Shaping a nanobody against a Tsukamurella thiol-disulfide isomerase

An aspartate sits in a loop of our target, a thiol-disulfide isomerase from Tsukamurella, and three residues of our starting nanobody gather around it. Nearby lie more acidic side chains, a few hydroxyl groups and some nonpolar patches.

Here is the target: MAVITLLTREGCGMCARAHDELTALRAEVPFDYEQVDVDAPGNTELRGEYGDMLPVVLLDGSTHSYWEVDVRRLRADLAT

And here is the starting binder: QVQLVESGGGLVQAGGSLRLSCAASGRTDSIISMGWFRQAPGKEREFVAAIHYLLNRPYYADSVKGRFTISRDNAKNTVYLQMNSLKPEDTAVYYCAASVLMGNVRTAEGYDYWGQGTQVTVSS

Backbone model:
């Protein structure tokens, strides 16, 4: 089953919106879903790579979108 | 350049266990993820498991989830695949792969370097 990872930070309004969108999509299309706080201990490299582009959506480890959820494209990619 | 060498394959009875190893050499500090794929005769190569080094996150094919565990040593040059509760359908050549790019860990196209493979045979 595909894994969607949402990279987030506390206090990020766009990240909260992205979470709501992914939660809604999950009701329609099955996937494993997790959130990762880029500021959590041990995530220094992750913060350096993505910290200025949050929220980031990863599909099975590959960057799918920055700043937003591309719901239409993500739905299409999950259907294959 | 990265070179990968698998070991630990062999013959085992159904319900048994094996541990595969993949030793990386060369420019190993550029590796972003490592994975295992397998190919049975007459079938296409399929994803088994991967570990993403940046996320510190394992990924598994549904057919092996709960039975197989991917891990790496703290020196970061070797990854392991612990295979428990083996079934005859797990019989295949197992390939180690490494990626230096942020590709999809479940697809063969996401990997830049491949090992030569190690045979795993599960008898009933």

Every structure and binding effect that follows comes from computation, and none has been measured. That aspartate is the target's Asp60, and the binder meets it with Tyr59 from its CDR2 loop and Val105 and Arg106 from CDR3. Each trial makes one or more swaps in the working design, meaning the best design so far, and is judged against it.

We begin in the binder's CDR3, swapping arginine 106 to leucine. The arginine rests against the target's Asp60, forms a salt bridge with it, and hydrogen-bonds to the backbone of Met1. Leucine versus the working design: predicted advantage to the working design. Leucine still touches Asp60 but makes neither polar contact. The binder's framework also loses two links, from its Asp62 to target Met1 and from its Lys65 to target Asp32, so the cost may be spread beyond the swap.

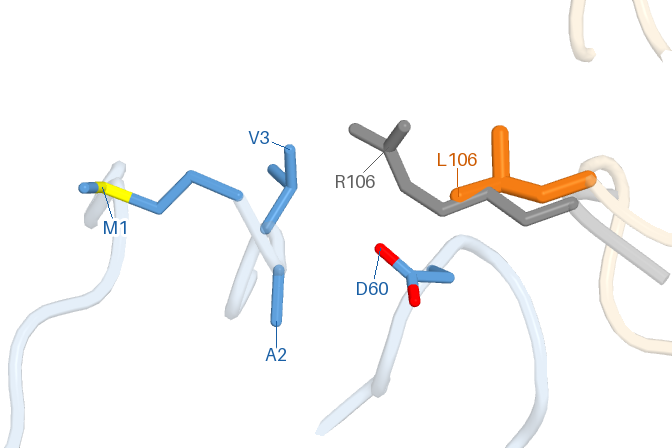
Arginine 106 to leucine, with the old side chain in gray, the new one in orange, and the target's Met1, Ala2, Val3 and Asp60 in blue. These views use one predicted model apiece and draw its polar contacts as dashes; a bond that most other predictions lack is treated as absent in the text.

Next we take arginine 106 to phenylalanine, offering the target's Asp60 and Met1 an aromatic ring. In this variant, the binder's modelled hold is weaker. The ring lies against target Val3 and Asp60. Binder Asn56 and Arg57 gain hydrogen bonds, but Arg57 and Tyr59 leave target Val3, and His52 leaves target Gly61. The bulky ring plausibly displaces CDR2.

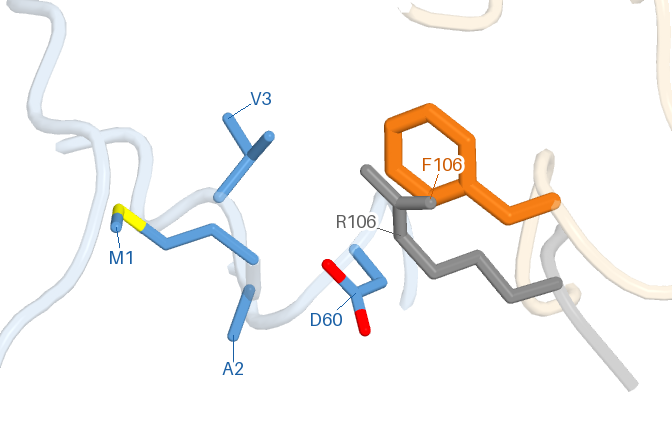
Arginine 106 to phenylalanine, beside the target's Met1, Val3 and Asp60.

Now to CDR2, and tyrosine 59 to leucine. The tyrosine sits against the target's Val3 and Asp60 and hydrogen-bonds to the backbone of Gly61. With leucine, predicted binding weakens sharply. The new residue cannot be placed with confidence, so we have no contacts to read. Presumably both the ring's broad face and its hydroxyl are missed.

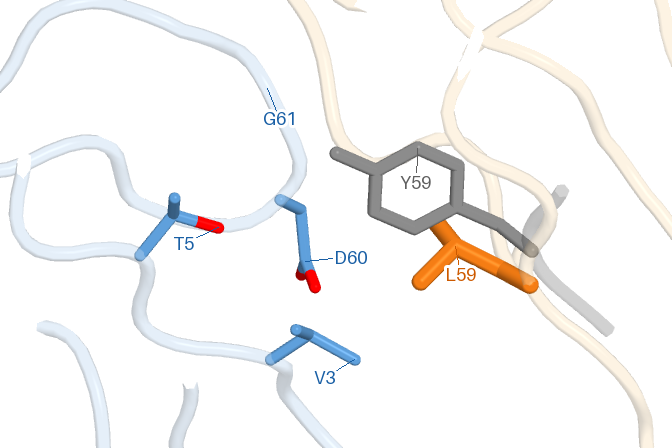
Tyrosine 59 to leucine, with the target's Val3, Thr5, Asp60 and Gly61.

Back in CDR3, we swap asparagine 104 to aspartate. The asparagine only grazes the target's Leu59, Asp60 and Ser62. Set the two designs side by side, and the computed advantage goes to the working design. The shape hardly changes, but a negative charge now sits close to target Asp60, and repulsion is the likely cost.

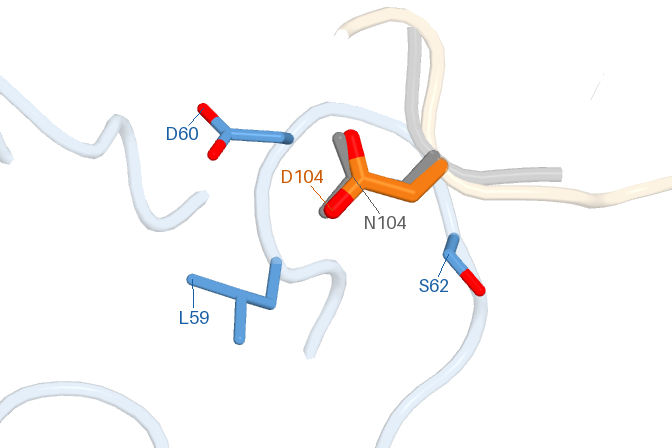
Asparagine 104 to aspartate, near the target's Leu59, Asp60 and Ser62.

In the same loop, consider methionine 102 to leucine. The methionine leans on the target's Tyr50, while its backbone hydrogen-bonds to Ser62. In the leucine variant, the expected hold is about unchanged. Leucine trades those contacts for one with target Glu49, which suggests that methionine's contribution is replaceable. We keep the methionine, since a tie changes nothing.

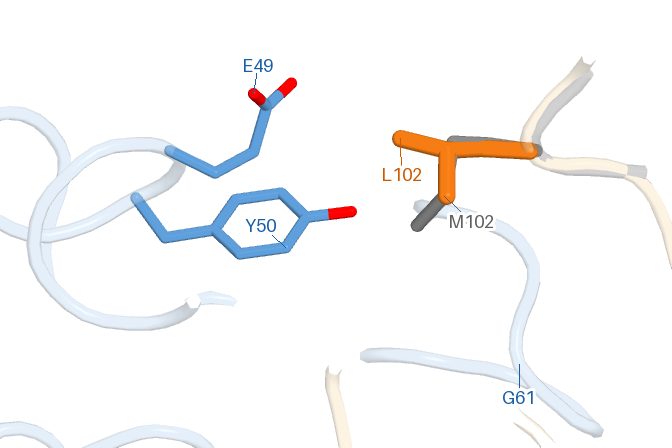
Methionine 102 to leucine, with the target's Glu49, Tyr50 and Gly61.

We return to the binder residue that links the target's Asp60 and Met1, and swap arginine 106 to threonine. With threonine, predicted binding holds about steady. It touches Asp60 without the salt bridge, and no contact is lost elsewhere. So the bridge appears dispensable when the surrounding interface stays intact.

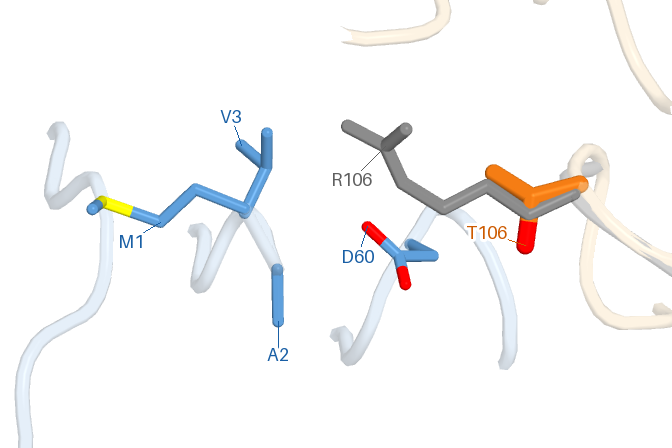
Arginine 106 to threonine, beside the target's Met1, Val3 and Asp60.

Now tyrosine 59 to glutamate, replacing the binder's ring at target Val3, Asp60 and Gly61 with a flexible acid. Glutamate versus the working design: a large predicted advantage to the working design. No reliable bound arrangement emerges. An acid near Asp60 may be unwelcome, but uncharged leucine also fares badly, so losing the tyrosine is the simpler explanation.

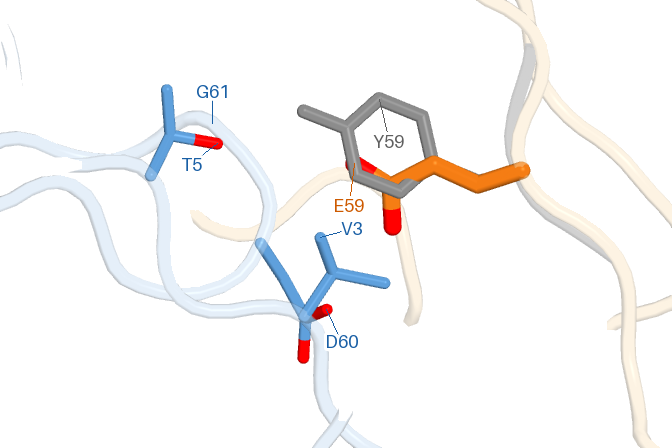
Tyrosine 59 to glutamate, laid onto the earlier design's pose, with the target's Val3, Asp60 and Gly61.

Elsewhere in CDR2, we swap leucine 54 to tyrosine. This leucine touches Glu45 on a target helix. In the tyrosine variant, the modelled grip is much the same. The ring reaches target Leu46 as well as Glu45, while binder His52 loses its touch on target Gly61. Gain and loss may cancel, and the leucine stays.

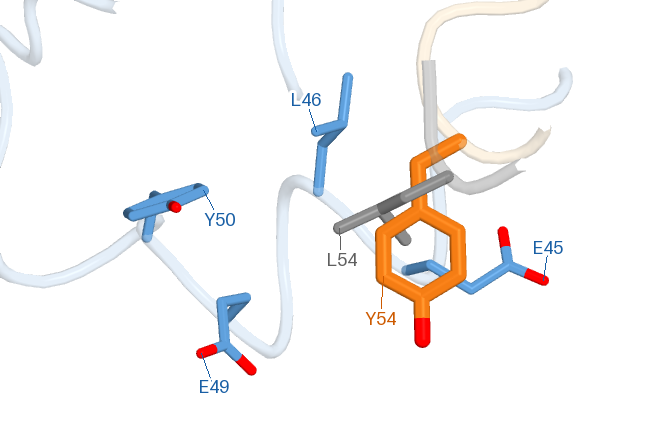
Leucine 54 to tyrosine, with the target's Glu45, Leu46, Glu49 and Tyr50.

What about arginine 106 to valine, again changing the binder's partner for target Asp60 and Met1? With valine, computed binding stays roughly level. Of the arginine's contacts, only the packing against Asp60 remains. Valine and threonine are both small and branched close to the backbone, so shape may matter more here than polarity.

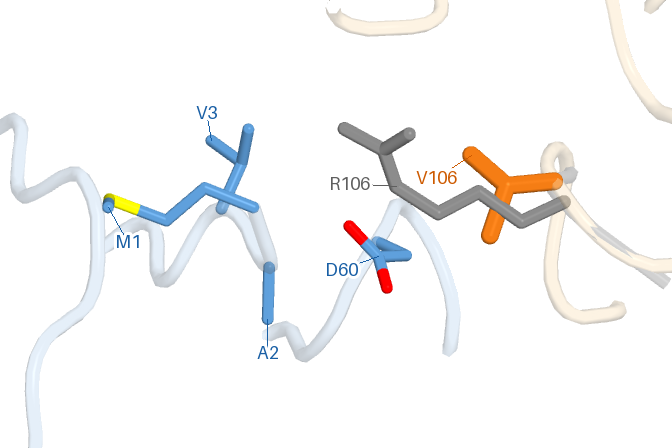
Arginine 106 to valine, beside the target's Met1, Val3 and Asp60.

The next trial makes three CDR3 swaps: glycine 103 to threonine, asparagine 104 to histidine and arginine 106 to asparagine. The first two residues skim the target around Asp60 and Ser62, and the arginine holds Asp60 and Met1. Against this trio, the working design has a wide predicted advantage. The variant has no trustworthy placement on the target. Larger side chains at 103 and 104 could crowd the loop, but we cannot single out one swap.

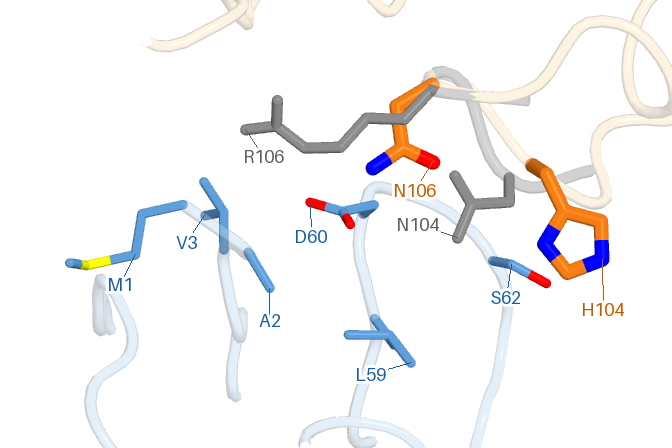
Arginine 106 to asparagine and asparagine 104 to histidine, laid onto the earlier design's pose, near the target's Met1, Leu59, Asp60 and Ser62.

Another trio spans both binder loops: leucine 54 to lysine, tyrosine 59 to tryptophan and arginine 106 to proline. On the target, the leucine touches Glu45, the tyrosine Val3, Asp60 and Gly61, and the arginine Met1 and Asp60. In this variant, the expected hold is far weaker. Again its position is uncertain. Tryptophan lacks tyrosine's hydroxyl and proline constrains the backbone, so either might contribute.

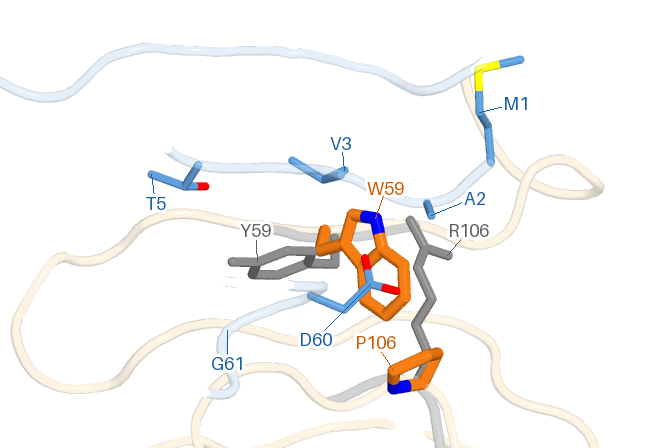
Arginine 106 to proline and tyrosine 59 to tryptophan, laid onto the earlier design's pose, near the target's Met1, Val3, Asp60 and Gly61.

Now leucine 101 to arginine, at a CDR3 position with no lasting target contact. With arginine, predicted binding improves. It makes no lasting contact either, though binder Met102 now reaches target Leu58 and binder His52 slips off target Gly61. Positive charge may suit this acidic surface, or the loop may settle differently, but the contacts do not tell us. Arg101 joins the working design.

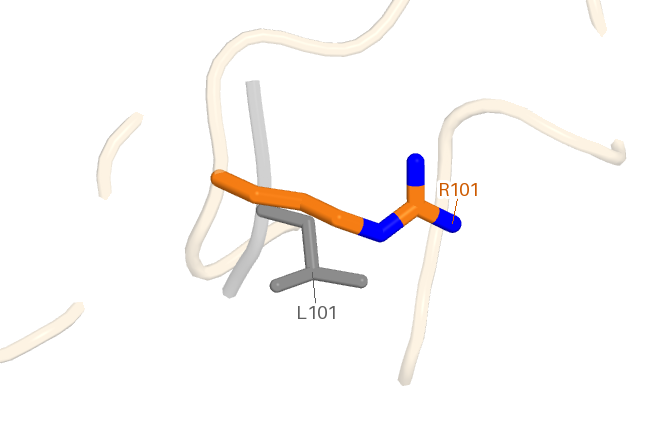
Leucine 101 to arginine, with no target residue near enough to draw.

On that background we swap arginine 106 to methionine, revisiting the contact with the target's Asp60 and Met1. Methionine versus the working design: modelled advantage to the working design. Methionine merely touches Asp60, while binder Val105 stops packing there and Met102 leaves target Leu58. As with leucine and phenylalanine, a larger nonpolar replacement seems to disturb other contacts.

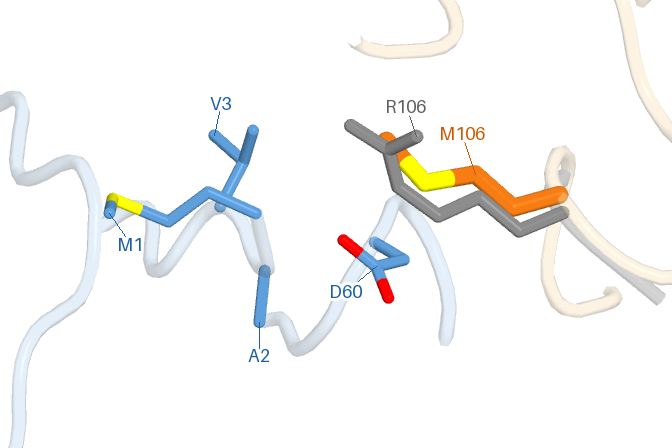
Arginine 106 to methionine, beside the target's Met1, Val3 and Asp60.

Next come arginine 101 to asparagine, asparagine 104 to tyrosine and glutamate 109 to serine, all in CDR3. Only Asn104 brushes the target, at Leu59, Asp60 and Ser62. In this variant, the computed hold is much weaker. Yet Tyr104 settles against target Leu59 and Ser62, and binder His52 engages target Gly61, although Met102 loses target Leu58. These contacts hardly explain so large a drop. Giving up Arg101 may be part of it.

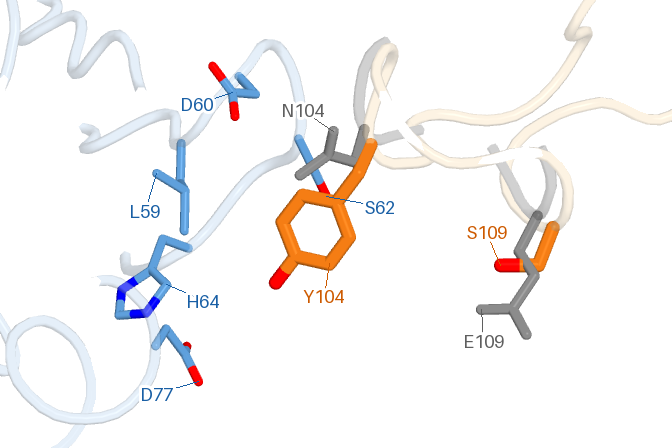
Asparagine 104 to tyrosine and glutamate 109 to serine, with the target's Leu59, Asp60, Ser62, His64 and Asp77.

We then combine arginine 57 to asparagine, glycine 103 to glutamine and asparagine 104 to serine. Arg57, in CDR2, lies against the target's Val3 and forms a salt bridge with Glu34, while the other two skim the Asp60 loop. With these swaps, predicted binding falls steeply. Asn57 makes only a hydrogen bond to Glu34. Binder Met102 loses its bond to target Ser62, and Val105 its packing against target Asp60. The lost salt bridge is a suspect, but the CDR3 swaps may share the blame.

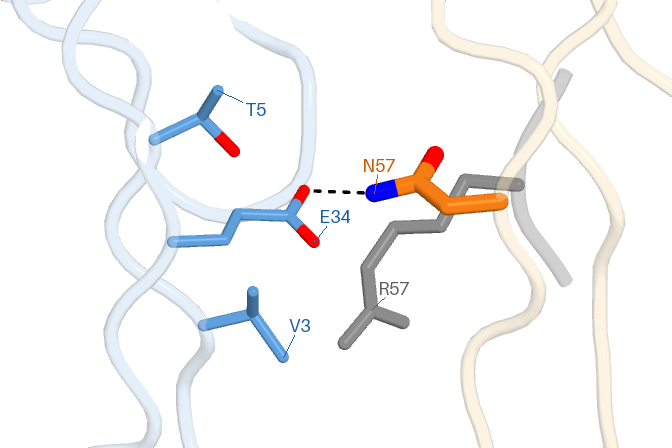
Arginine 57 to asparagine, with the target's Val3, Thr5 and Glu34.

Now methionine 102 to aspartate. In the working design, this methionine touches the target's Tyr50 and Leu58, and its backbone bonds to Ser62. Aspartate versus the working design: predicted advantage to the variant. Asp102 nestles against target Ser62 and Thr63, hydrogen-bonding to both and to the Thr63 backbone. Binder His52 also bonds to target Gly61, and Leu54 reaches target Glu49. Unlike the aspartate at 104, this one finds hydrogen-bond donors, which probably explains why it suits an acidic target. We carry it forward.

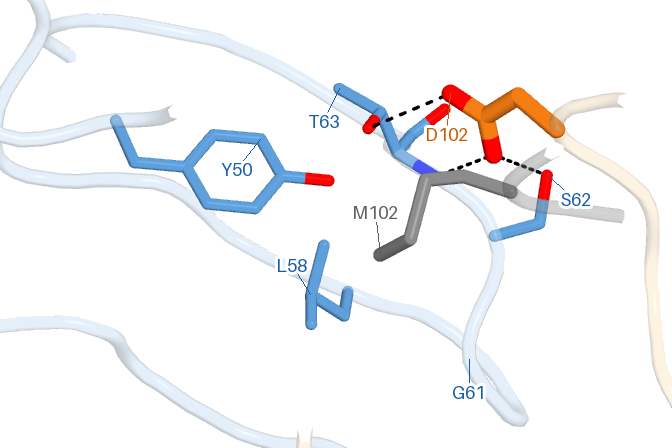
Methionine 102 to aspartate, with the target's Tyr50, Leu58, Ser62 and Thr63.

Nearby in CDR3, we swap valine 100 to threonine. The valine has no consistent contact with the target. In the threonine variant, the modelled hold is essentially unchanged. Threonine has no such contact either, and its similar shape probably leaves the loop alone. The valine stays.

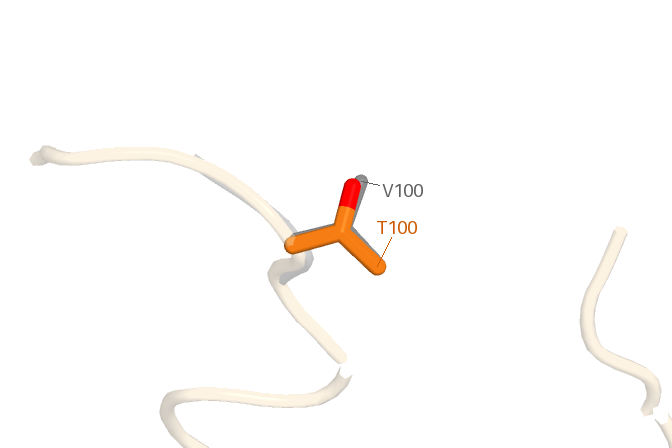
Valine 100 to threonine, with no target residue close enough to show.

Now we swap isoleucine 32 to tryptophan in CDR1, along with threonine 107 to arginine and alanine 108 to leucine in CDR3. None of the old residues keeps in touch with the target. With all three, predicted binding improves. Trp32 reaches target Glu49, while Arg107 and Leu108 make no stable contact. The ring may add useful surface and the arginine a favorable charge, but this trial cannot divide the credit. All three are kept.

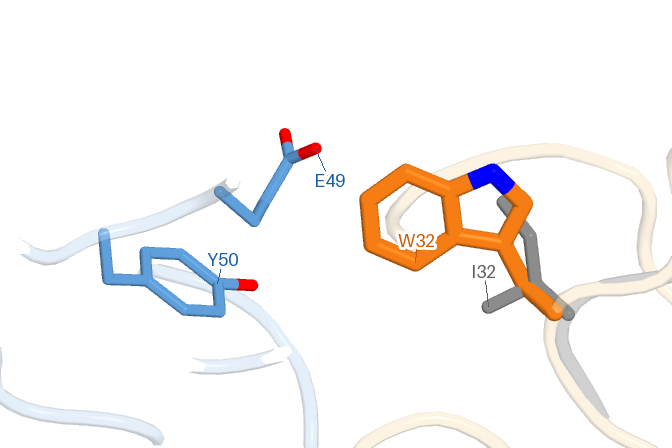
Isoleucine 32 to tryptophan, with the target's Glu49 and Tyr50.

That gives us the best design overall, carrying Trp32, Arg101, Asp102, Arg107 and Leu108. It is predicted to bind far better than the start, with a confidently modelled interface.

Here is its sequence: QVQLVESGGGLVQAGGSLRLSCAASGRTDSIWSMGWFRQAPGKEREFVAAIHYLLNRPYYADSVKGRFTISRDNAKNTVYLQMNSLKPEDTAVYYCAASVRDGNVRRLEGYDYWGQGTQVTVSS

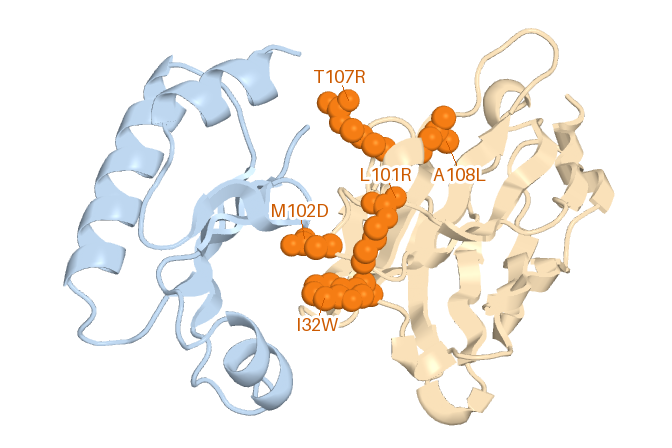
The whole final complex, with the target in pale blue, the binder in pale orange, and side chains that differ from the start as orange spheres.

So what does this target want? The predictions favor a binder that surrounds the target's Asp60 loop, with tyrosine at 59 and histidine at 52 bonding to the Gly61 backbone, valine at 105 bonding backbone to backbone with Asp60, and aspartate at 102 engaging Ser62 and Thr63. At binder position 106, arginine, threonine and valine do about equally well.

Around that core, the favored design keeps Arg57 paired with target Glu34, Lys65 with target Asp32, and leucines at 54 and 55 against the target helix. The predictions also favor arginine at 101 and, as a group, Trp32, Arg107 and Leu108. They argue against replacing the binder's Tyr59, putting an acid at 104, or putting a larger nonpolar side chain at 106. And they counsel care in changing Gly103 and Asn104 together, though that is only tested alongside other swaps.